Substitutions in a nanobody against a DUF6898 protein

The target was the DUF6898 domain-containing protein from Ferruginivarius sediminum.

Target sequence: MREDRVIIEFLPQGRFVKVSAMDPQTLTEVTIVGDAARGEEQLKRAALNKLRYVLERDGGGRGPARGSGGGK

Starting nanobody, numbered sequentially along the chain: QVQLVETGGGLVQPGGSLKLSCAASGSISSFKYTGWYRQAPGKQRELVATMYRDGSILSEDSVKGRFTISRDNAKNTVYLQMNSLKPEDTAVYYCNAMKSITSKEIYWGQGTQVTVSS

Predicted starting complex, target first:
């Protein structure tokens, strides 16, 4: 939601980088894996885009009945 | 491995103050994120305030100016000073500590009840 406050962490895994982005308001977290050769800025943008999509989809598209049991 | 125990909750009149403490069983000085969440009956858990490793703070807009988060690394304790309490602040308050999001080392306390009644 507020992109300037999203927590982003990188974890190198050989030729790939795991990128995690989390919204501290909701604790919603997404992870992408990308080729290290793409550069960090492209990987950050991809992670931010996925987080925004998940936050908007969950608020607009899924019914609450499916997601209630596992929430943390 | 870290256990978090909240204390300091209770019943208070509107306009009153409370100070919550969260004692950790081990060192949290290296944790990147420490903070407080709350859950009122019938509502989802929401952020109250979190402190980043660099000391910066994010607070929910409804508590800005009234609630202050602080940390004493020597005591492995995180505090929440709550002033000007309102009935809508009534909730169970949970301490949260995250070493990092990539490590998935995330710890929660059992919570302490805060009740603000007129």
């Amino acid at each position: 939601m507020r992109e300037d406050r999203v927590i982003i962490e990188f974890l190198p895994q050989g030729r790939f980088v795991k990128v995690s982005a989390m919204d501290p308001q909701t604790l919603t977290e997404v992870t992408i894996v990308g080729d290290a050769a793409r550069g960090e800025e492209q990987l950050k943008r991809a992670a931010l885009n996925k987080l925004r999509y998940v936050l908007e989809r969950d608020g607009g598209g899924r019914g609450p009945a499916r997601g209630s049991g596992g929430g943390k | 491995q870290v256990q978090l125990v909240e204390t300091g909750g209770g019943l208070v009149q509107p306009g009153g103050s409370l100070k919550l403490s969260c004692a950790a069983s081990g060192s949290i000085s290296s944790f990147k994120y420490t903070g407080w969440y709350r859950q009122a009956p019938g509502k989802q858990r929401e952020l109250v305030a979190t402190m980043y490793r660099d000391g910066s703070i994010l607070s929910e807009d409804s508590v800005k100016g009234r609630f202050t988060i602080s940390r004493d690394n020597a005591k492995n304790t995180v505090y929440l000073q709550m002033n000007s309490l309102k009935p809508e602040d009534t909730a169970v308050y949970y301490c949260n500590a995250m070493k990092s999001i990539t490590s998935k080392e995330i710890y929660w306390g059992q919570g302490t009840q805060v009740t603000v009644s007129s």

All structures and binding effects described here were inferred by computation rather than observed.

The first variant carried I101K in CDR3. The binder's I101 lay against target I7, E9, S20, A21 and M22, and its backbone hydrogen-bonded to E9. The substitution was predicted to be harmful, so the starting design remained the current lead. The variant could not be placed reliably on the target, perhaps because a charged side chain suited this largely nonpolar patch poorly.

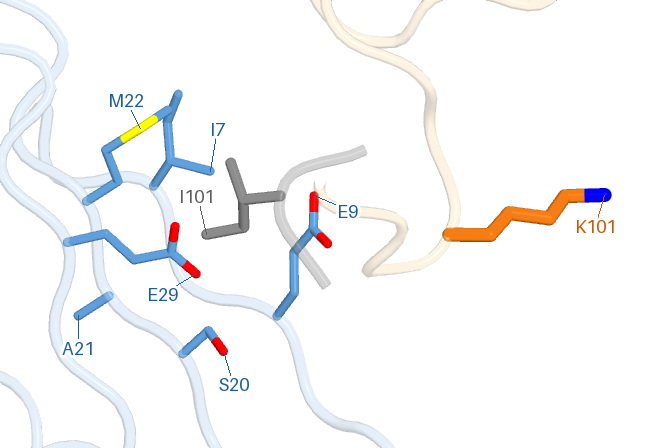
I101K laid onto the earlier pose near target I7, E9 and M22, with the old side chain gray, the new one orange and target residues blue. Throughout, dashed lines are the polar contacts of just the one model drawn; only those that persist from model to model count as bonds in the text.

Next came Y33S, S100G and I101Y together. In CDR1, Y33 touched target I7 and hydrogen-bonded to E9, while S100 grazed E9 and I101 covered the patch around I7 and M22. The combination was expected to reduce affinity sharply and was dropped. No dependable pose emerged, so the loss could not be traced to any one substitution.

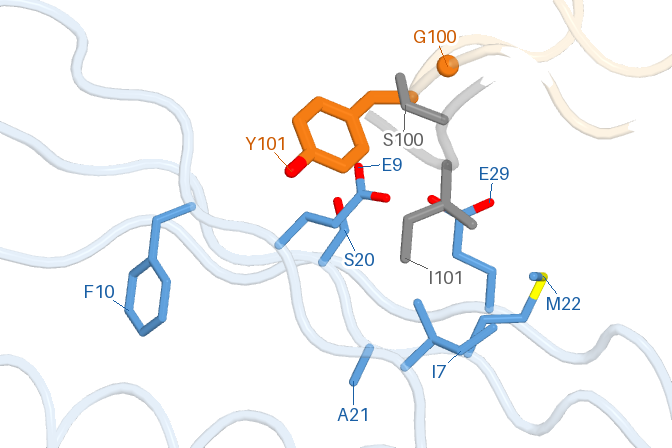
I101Y and S100G laid onto the earlier pose, near target I7, E9, S20 and M22.

T102I changed a CDR3 threonine that rested against target E9 and hydrogen-bonded to it through both backbone and side chain. It was predicted to be beneficial, and this variant became the current lead. Isoleucine kept the backbone bond and reached target F10, L11 and S20, suggesting that added nonpolar contact outweighed the lost hydroxyl. The pose also shifted, bringing the binder's Y52 and S56 into hydrogen bonds with target R5 and taking its M98 off target L27.

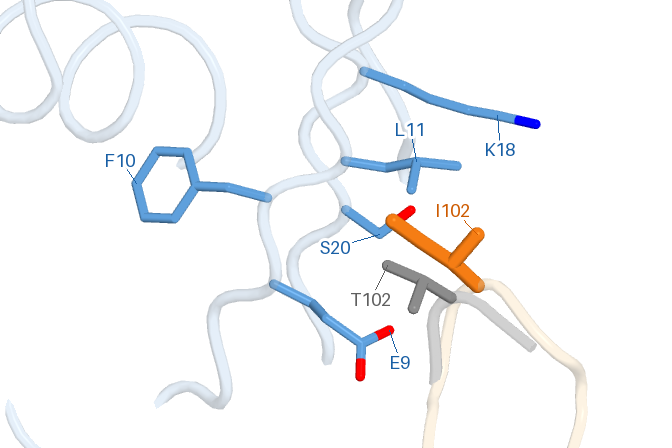
T102I beside target E9, F10, L11 and S20.

I102V shortened that new isoleucine, which touched target E9, F10, L11 and S20. The change was predicted to be neutral, and isoleucine stayed. Valine preserved the backbone bond and exchanged contact with target F10 for K18, so a smaller branched hydrophobic residue apparently served about as well.

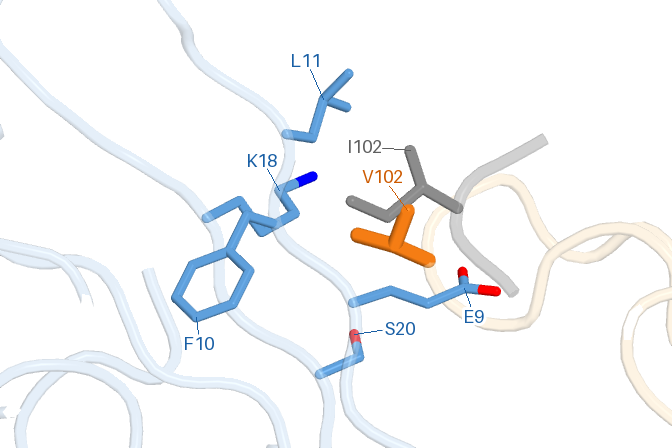
I102V beside target E9, F10, L11, K18 and S20.

S100T added a methyl group to a CDR3 serine that now hydrogen-bonded to target E9. It was expected to reduce affinity and was not kept. Threonine made the same bond, but the binder lost close contact between K32 and target E9, along with Y52's packing and S56's hydrogen bond at target R5. Its K64 also approached the like-charged R5. The extra bulk may have disturbed how the binder was seated.

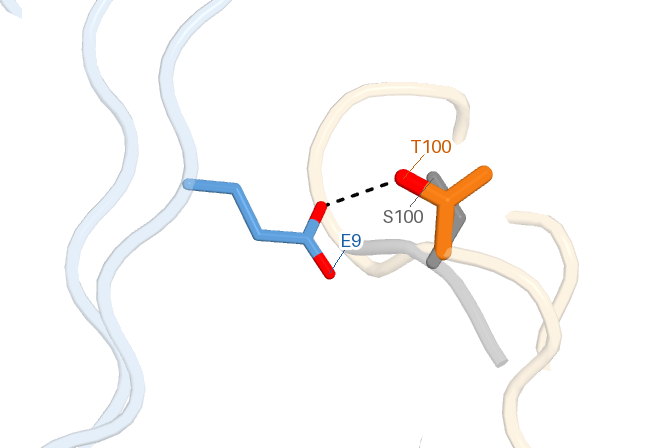
S100T beside target E9.

Another variant combined Y33F, S56T and I101F. In the current lead, Y33 touched target I7, M22 and P24, S56 hydrogen-bonded to R5, and I101 contacted I7, E9, S20, M22 and E29. The set was predicted to be harmless, without a gain, and was not adopted. F33 kept the tyrosine's contacts and T56 leaned on target R5. F101 retained the backbone bond but packed only against target M22 and E29, and the binder's K104 lost its salt bridge to E29. New contacts from K32 to target I7 and from Y52 to target P24 may have compensated.

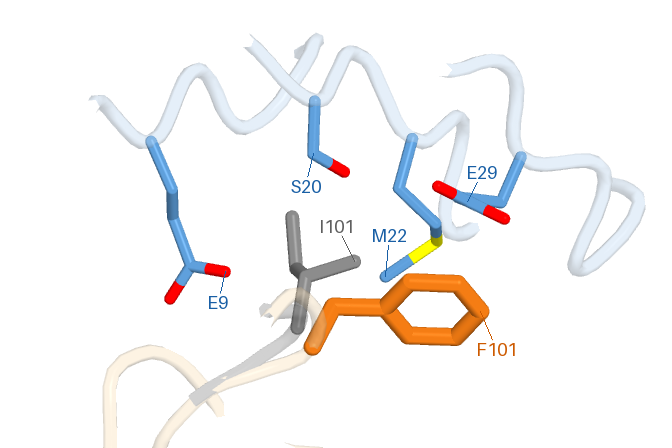
I101F near target E9, S20, M22 and E29, with the old binder laid onto the new pose.

I102D put an acid in place of the isoleucine lying along target E9, F10, L11 and S20. It was predicted to be deleterious and was discarded. The binder took a different pose in which the aspartate had no lasting contact. Lost hydrophobic surface and repulsion from target E9 were plausible causes, consistent with valine having been tolerated.

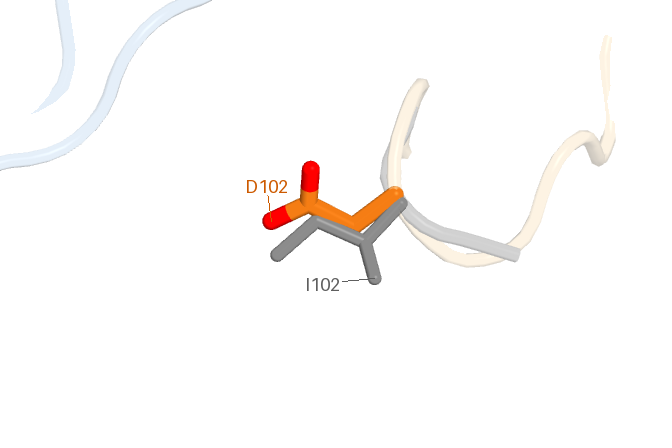
I102D with the old binder laid onto the new pose and no target residue near enough to draw.

Y52S removed a CDR2 ring that lay against target R5 and I7 and hydrogen-bonded to the R5 backbone. The predicted effect was neutral, and the current lead was unchanged. Serine made no persistent contact, and the binder's S56 also lost its bond to target R5. These interactions apparently mattered less than the structure suggested.

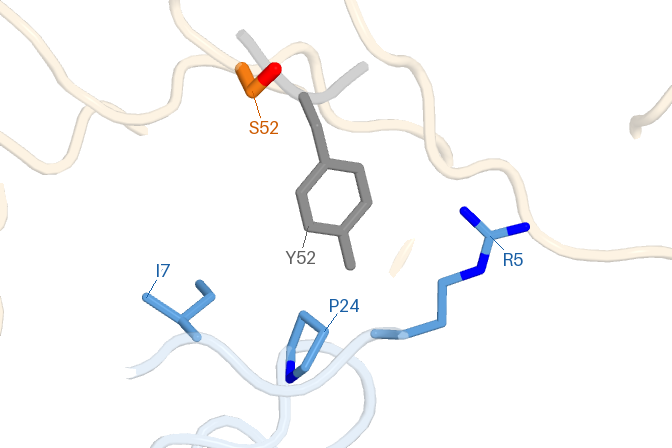
Y52S near target R5, I7 and P24.

M98L altered a CDR3 methionine in contact with target I7 and M22. It was expected to enhance affinity greatly and joined T102I in the current lead. Leucine touched the same residues, and the binder's K32 gained contact with target I7. A less flexible, branched side chain may have fitted this nonpolar surface better, though the contacts alone did not explain so large a gain.

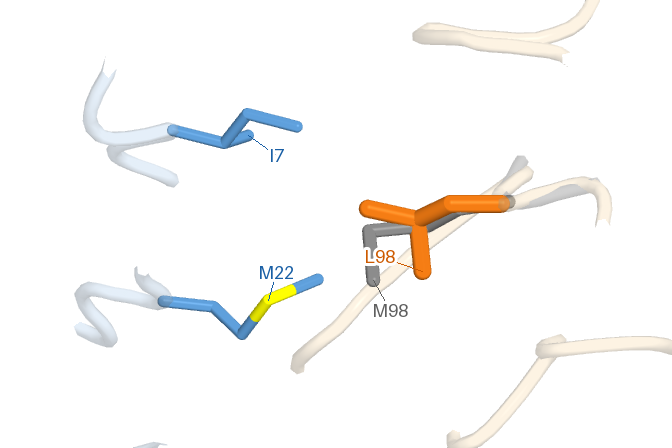
M98L against target I7 and M22, with the old binder laid onto the new pose.

K32V replaced a CDR1 lysine that lay across target I7 and E9 and formed a salt bridge with E9. The substitution was predicted to be harmful, so lysine was retained. Valine reached only I7, and the binder's L98 lost contact with target M22. Removing the positive partner of E9 probably contributed.

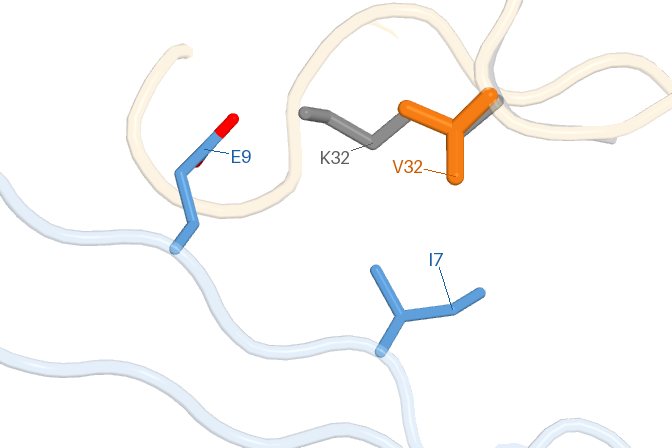
K32V near target I7 and E9.

I57M, L58P and S100N were tried together. In CDR2, the I57 backbone hydrogen-bonded to target R5 and L58 touched R2 and R5, while S100 bonded to target E9. The variant was predicted to be strongly deleterious and was set aside. In a shifted pose, M57 had no stable contact, P58 touched only R5, and N100 merely brushed E9. Proline may have distorted the neighbouring backbone, but its effect could not be separated from the others.

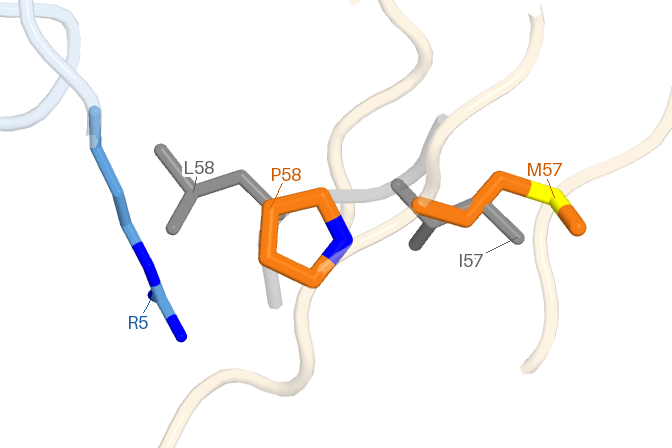
L58P and I57M near target R5, with the old binder laid onto the new pose.

The next variant carried Y33L, Y52R and I101E. Y33 had touched target I7, M22 and P24, Y52 had engaged R5 and I7, and I101 had spanned I7, E9, S20, M22 and E29. These changes were expected to reduce affinity severely and were not kept. The pose moved, leaving L33 on target M22, R52 on I7 and E101 only just reaching L11. An acid placed between target E9 and E29 was a likely liability, although it was not tested alone.

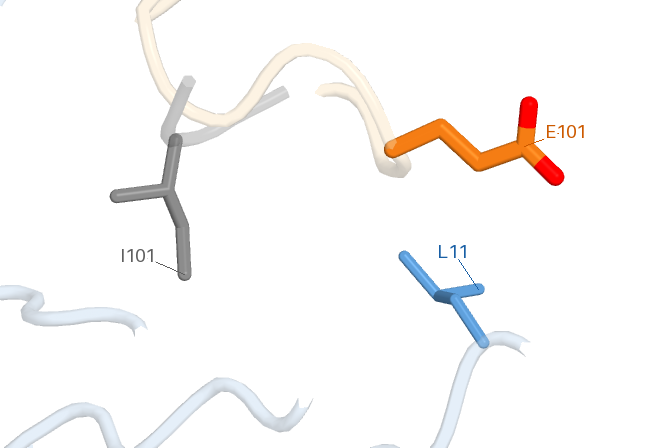
I101E near target L11, with the old binder laid onto the new pose.

Y33F was then combined with L98N and S100G. Both Y33 and L98 had contacted target I7 and M22, with Y33 also reaching P24, and S100 had hydrogen-bonded to E9. The variant was predicted to be deleterious and was dropped. F33 kept its contacts and added target L27, whereas N98 and G100 scarcely met M22 and E9, respectively. Since Y33F had appeared in a neutral variant, the CDR3 substitutions seemed the likelier causes.

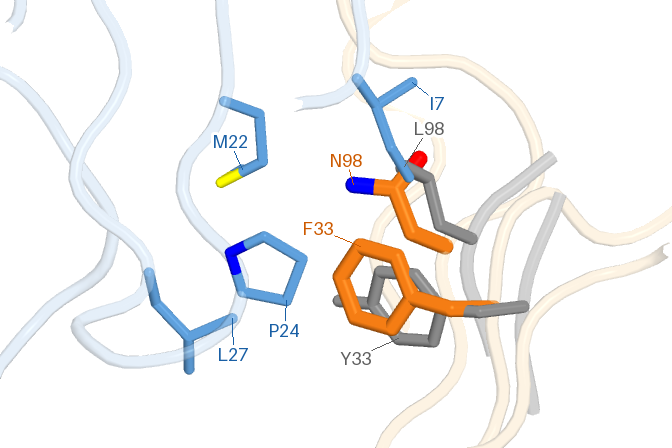
Y33F and L98N near target I7, M22, P24 and L27.

S56A removed the CDR2 hydroxyl that hydrogen-bonded to target R5. It was predicted to be harmless but offered no advantage, so serine stayed. Alanine only skimmed R5, and the binder's L98 slipped off target M22. As with Y52S, the bond from S56 appeared dispensable, perhaps because water could satisfy the arginine equally well.

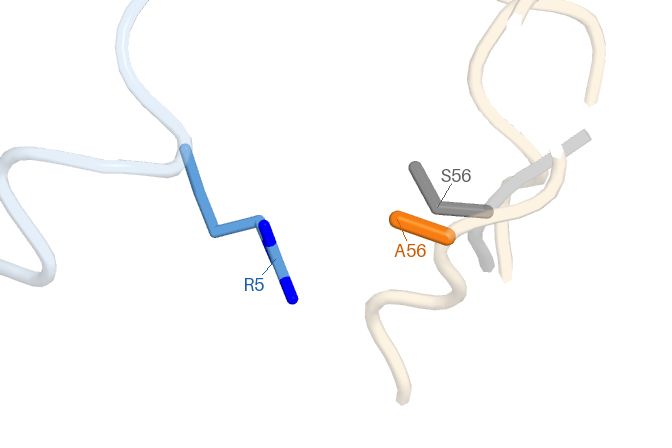
S56A beside target R5.

K32R, I57T and I102F came as a set. K32 had touched target I7 and paired with E9, the I57 backbone had bonded to R5, and I102 had lain along E9, F10, L11 and S20. The set was predicted to be very harmful and was rejected. R32 kept the salt bridge and F102 added target K18 and V19, but T57 lost its hold. As the pose shifted, the binder's Y33, Y37 and Y52 lost contact with target M22, L27 and I7, respectively. The larger side chains may have gained or kept local contact at the expense of the overall fit.

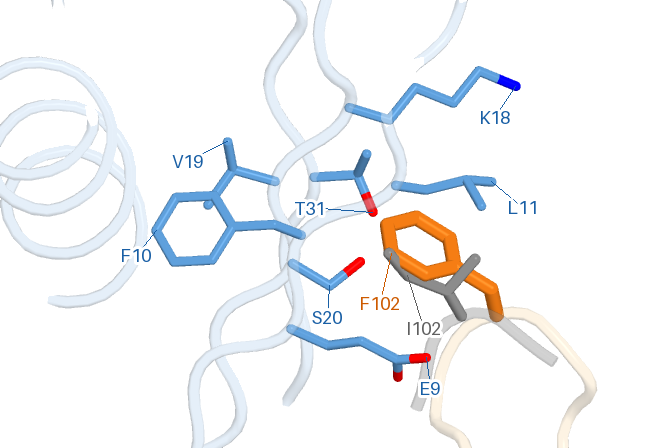
I102F among target E9, F10, L11, K18, V19 and S20.

Y33A and T34M in CDR1 were combined with I106L in CDR3. Y33 had rested on target I7, M22 and P24, T34 had no regular contact, and I106 had grazed target L27. The variant was predicted to be helpful, and all three substitutions passed into the current lead. A33 hardly reached target I7, and neither M34 nor L106 engaged the target consistently. The binder's L58 gained target P24, while S56 lost its bond to R5. These contacts did not explain the gain, and no single substitution could be credited.

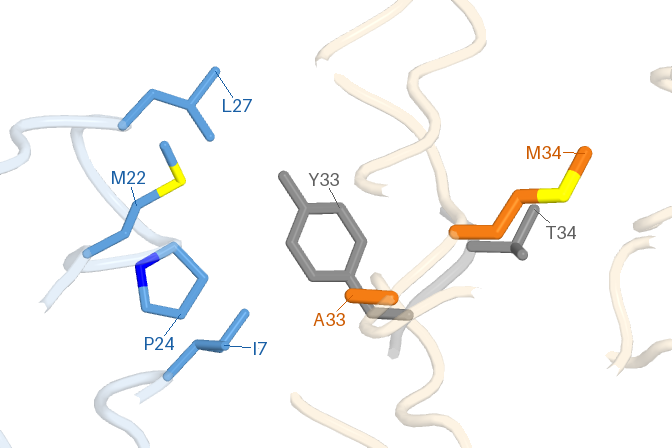
Y33A and T34M with target I7, M22, P24 and L27.

Y52E, N96Y and I101Y followed. Y52 had contacted target R5 and I7, N96 had brushed L27, and I101 had covered I7, E9, S20, A21, M22 and E29. The combination was expected to reduce affinity greatly and was discarded. Its pose was too uncertain to interpret. Both variants containing I101Y had fared this way, which cast suspicion on the tyrosine without isolating it.

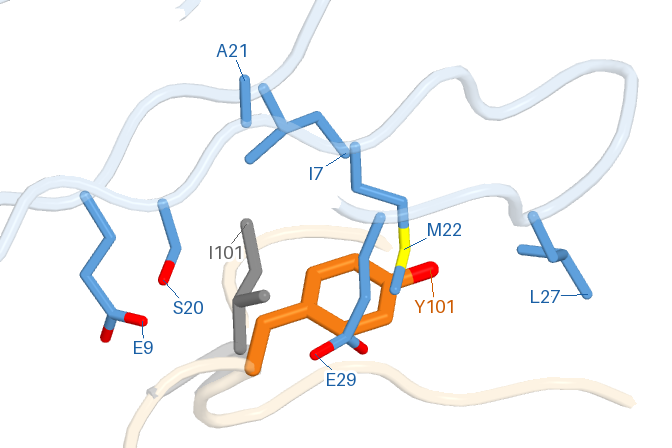
I101Y laid onto the earlier pose, near target I7, E9, M22 and E29.

L58M exchanged a CDR2 leucine that sat against target R5 and P24. It was predicted to be neutral, and leucine was retained. Methionine kept both contacts and extended to target Q25, suggesting that either aliphatic side chain was adequate and the extra reach added little.

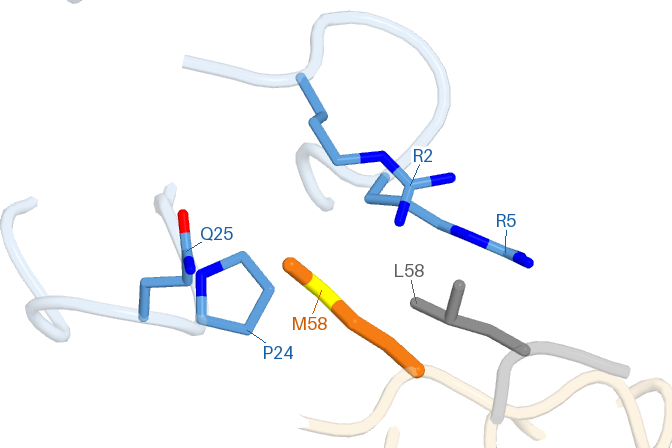
L58M near target R2, R5, P24 and Q25.

A33K, Y52D and I101V were made together. A33 had lightly touched target I7, Y52 had engaged R5 and I7, and I101 had covered the patch around I7 and M22. The variant was predicted to be highly deleterious, leaving the current lead in place. In a shifted pose, K33 met target I7 and P24, D52 had no sustained contact, and V101 kept its backbone bond but lost I7 and A21. Poorer coverage of that patch or the new charges could have been responsible.

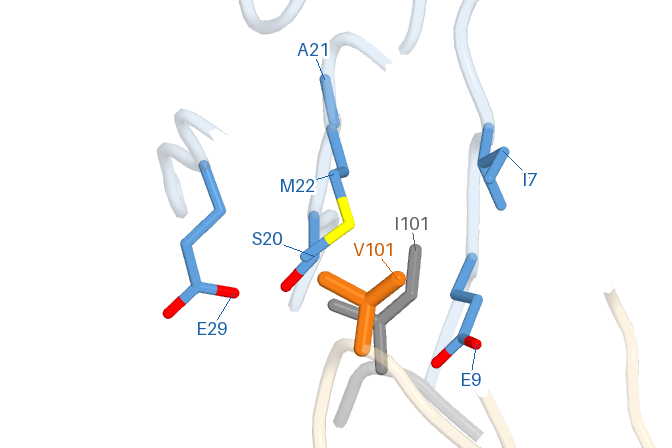
I101V near target I7, E9, S20, A21, M22 and E29.

The best design overall carried Y33A, T34M, M98L, T102I and I106L. It was predicted to bind far better than the starting nanobody, and its interface was modelled with confidence.

Final sequence: QVQLVETGGGLVQPGGSLKLSCAASGSISSFKAMGWYRQAPGKQRELVATMYRDGSILSEDSVKGRFTISRDNAKNTVYLQMNSLKPEDTAVYYCNALKSIISKELYWGQGTQVTVSS

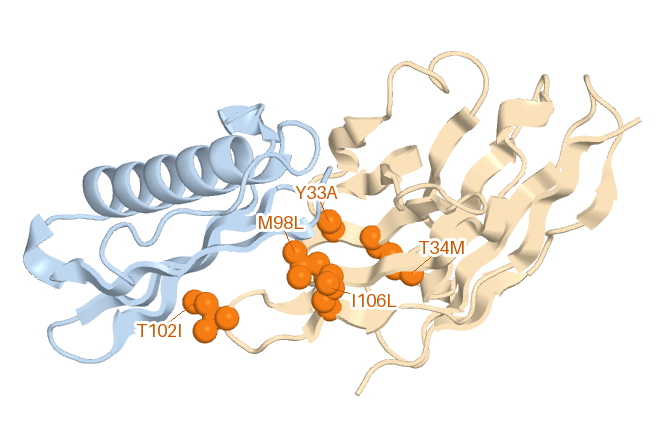
The whole final complex, with the target pale blue, the binder pale orange and side chains that differ from the start as orange spheres.

Taken together, the predictions favored a binder whose CDR3 laid medium-sized aliphatic side chains on the target's strands: leucine at 98 against target I7 and M22, isoleucine at 101 across I7, S20, A21 and M22, and isoleucine or valine at 102 against L11 and S20. Target E9 was the polar anchor, hydrogen-bonded by the binder's S100 and the backbone at 101 and 102. Serine was preferred to threonine at 100, and lysine to valine at 32, although K32 touched target I7 and E9 without a salt bridge in the final model. Around this core, the binder's K104 paired with target E29 and its framework Y37 and W108 covered target L27, but these positions were never varied.

The predictions were more permissive toward CDR2 near target R5 and P24, accepting Y52S, S56A and L58M individually, and the best design needed no ring at binder position 33. They argued against lysine at 101 and aspartate at 102. On the weaker evidence of combined substitutions, they also disfavored glutamate or tyrosine at 101, phenylalanine at 102, asparagine at 98, a charge at 52, proline at 58 and replacement of I57.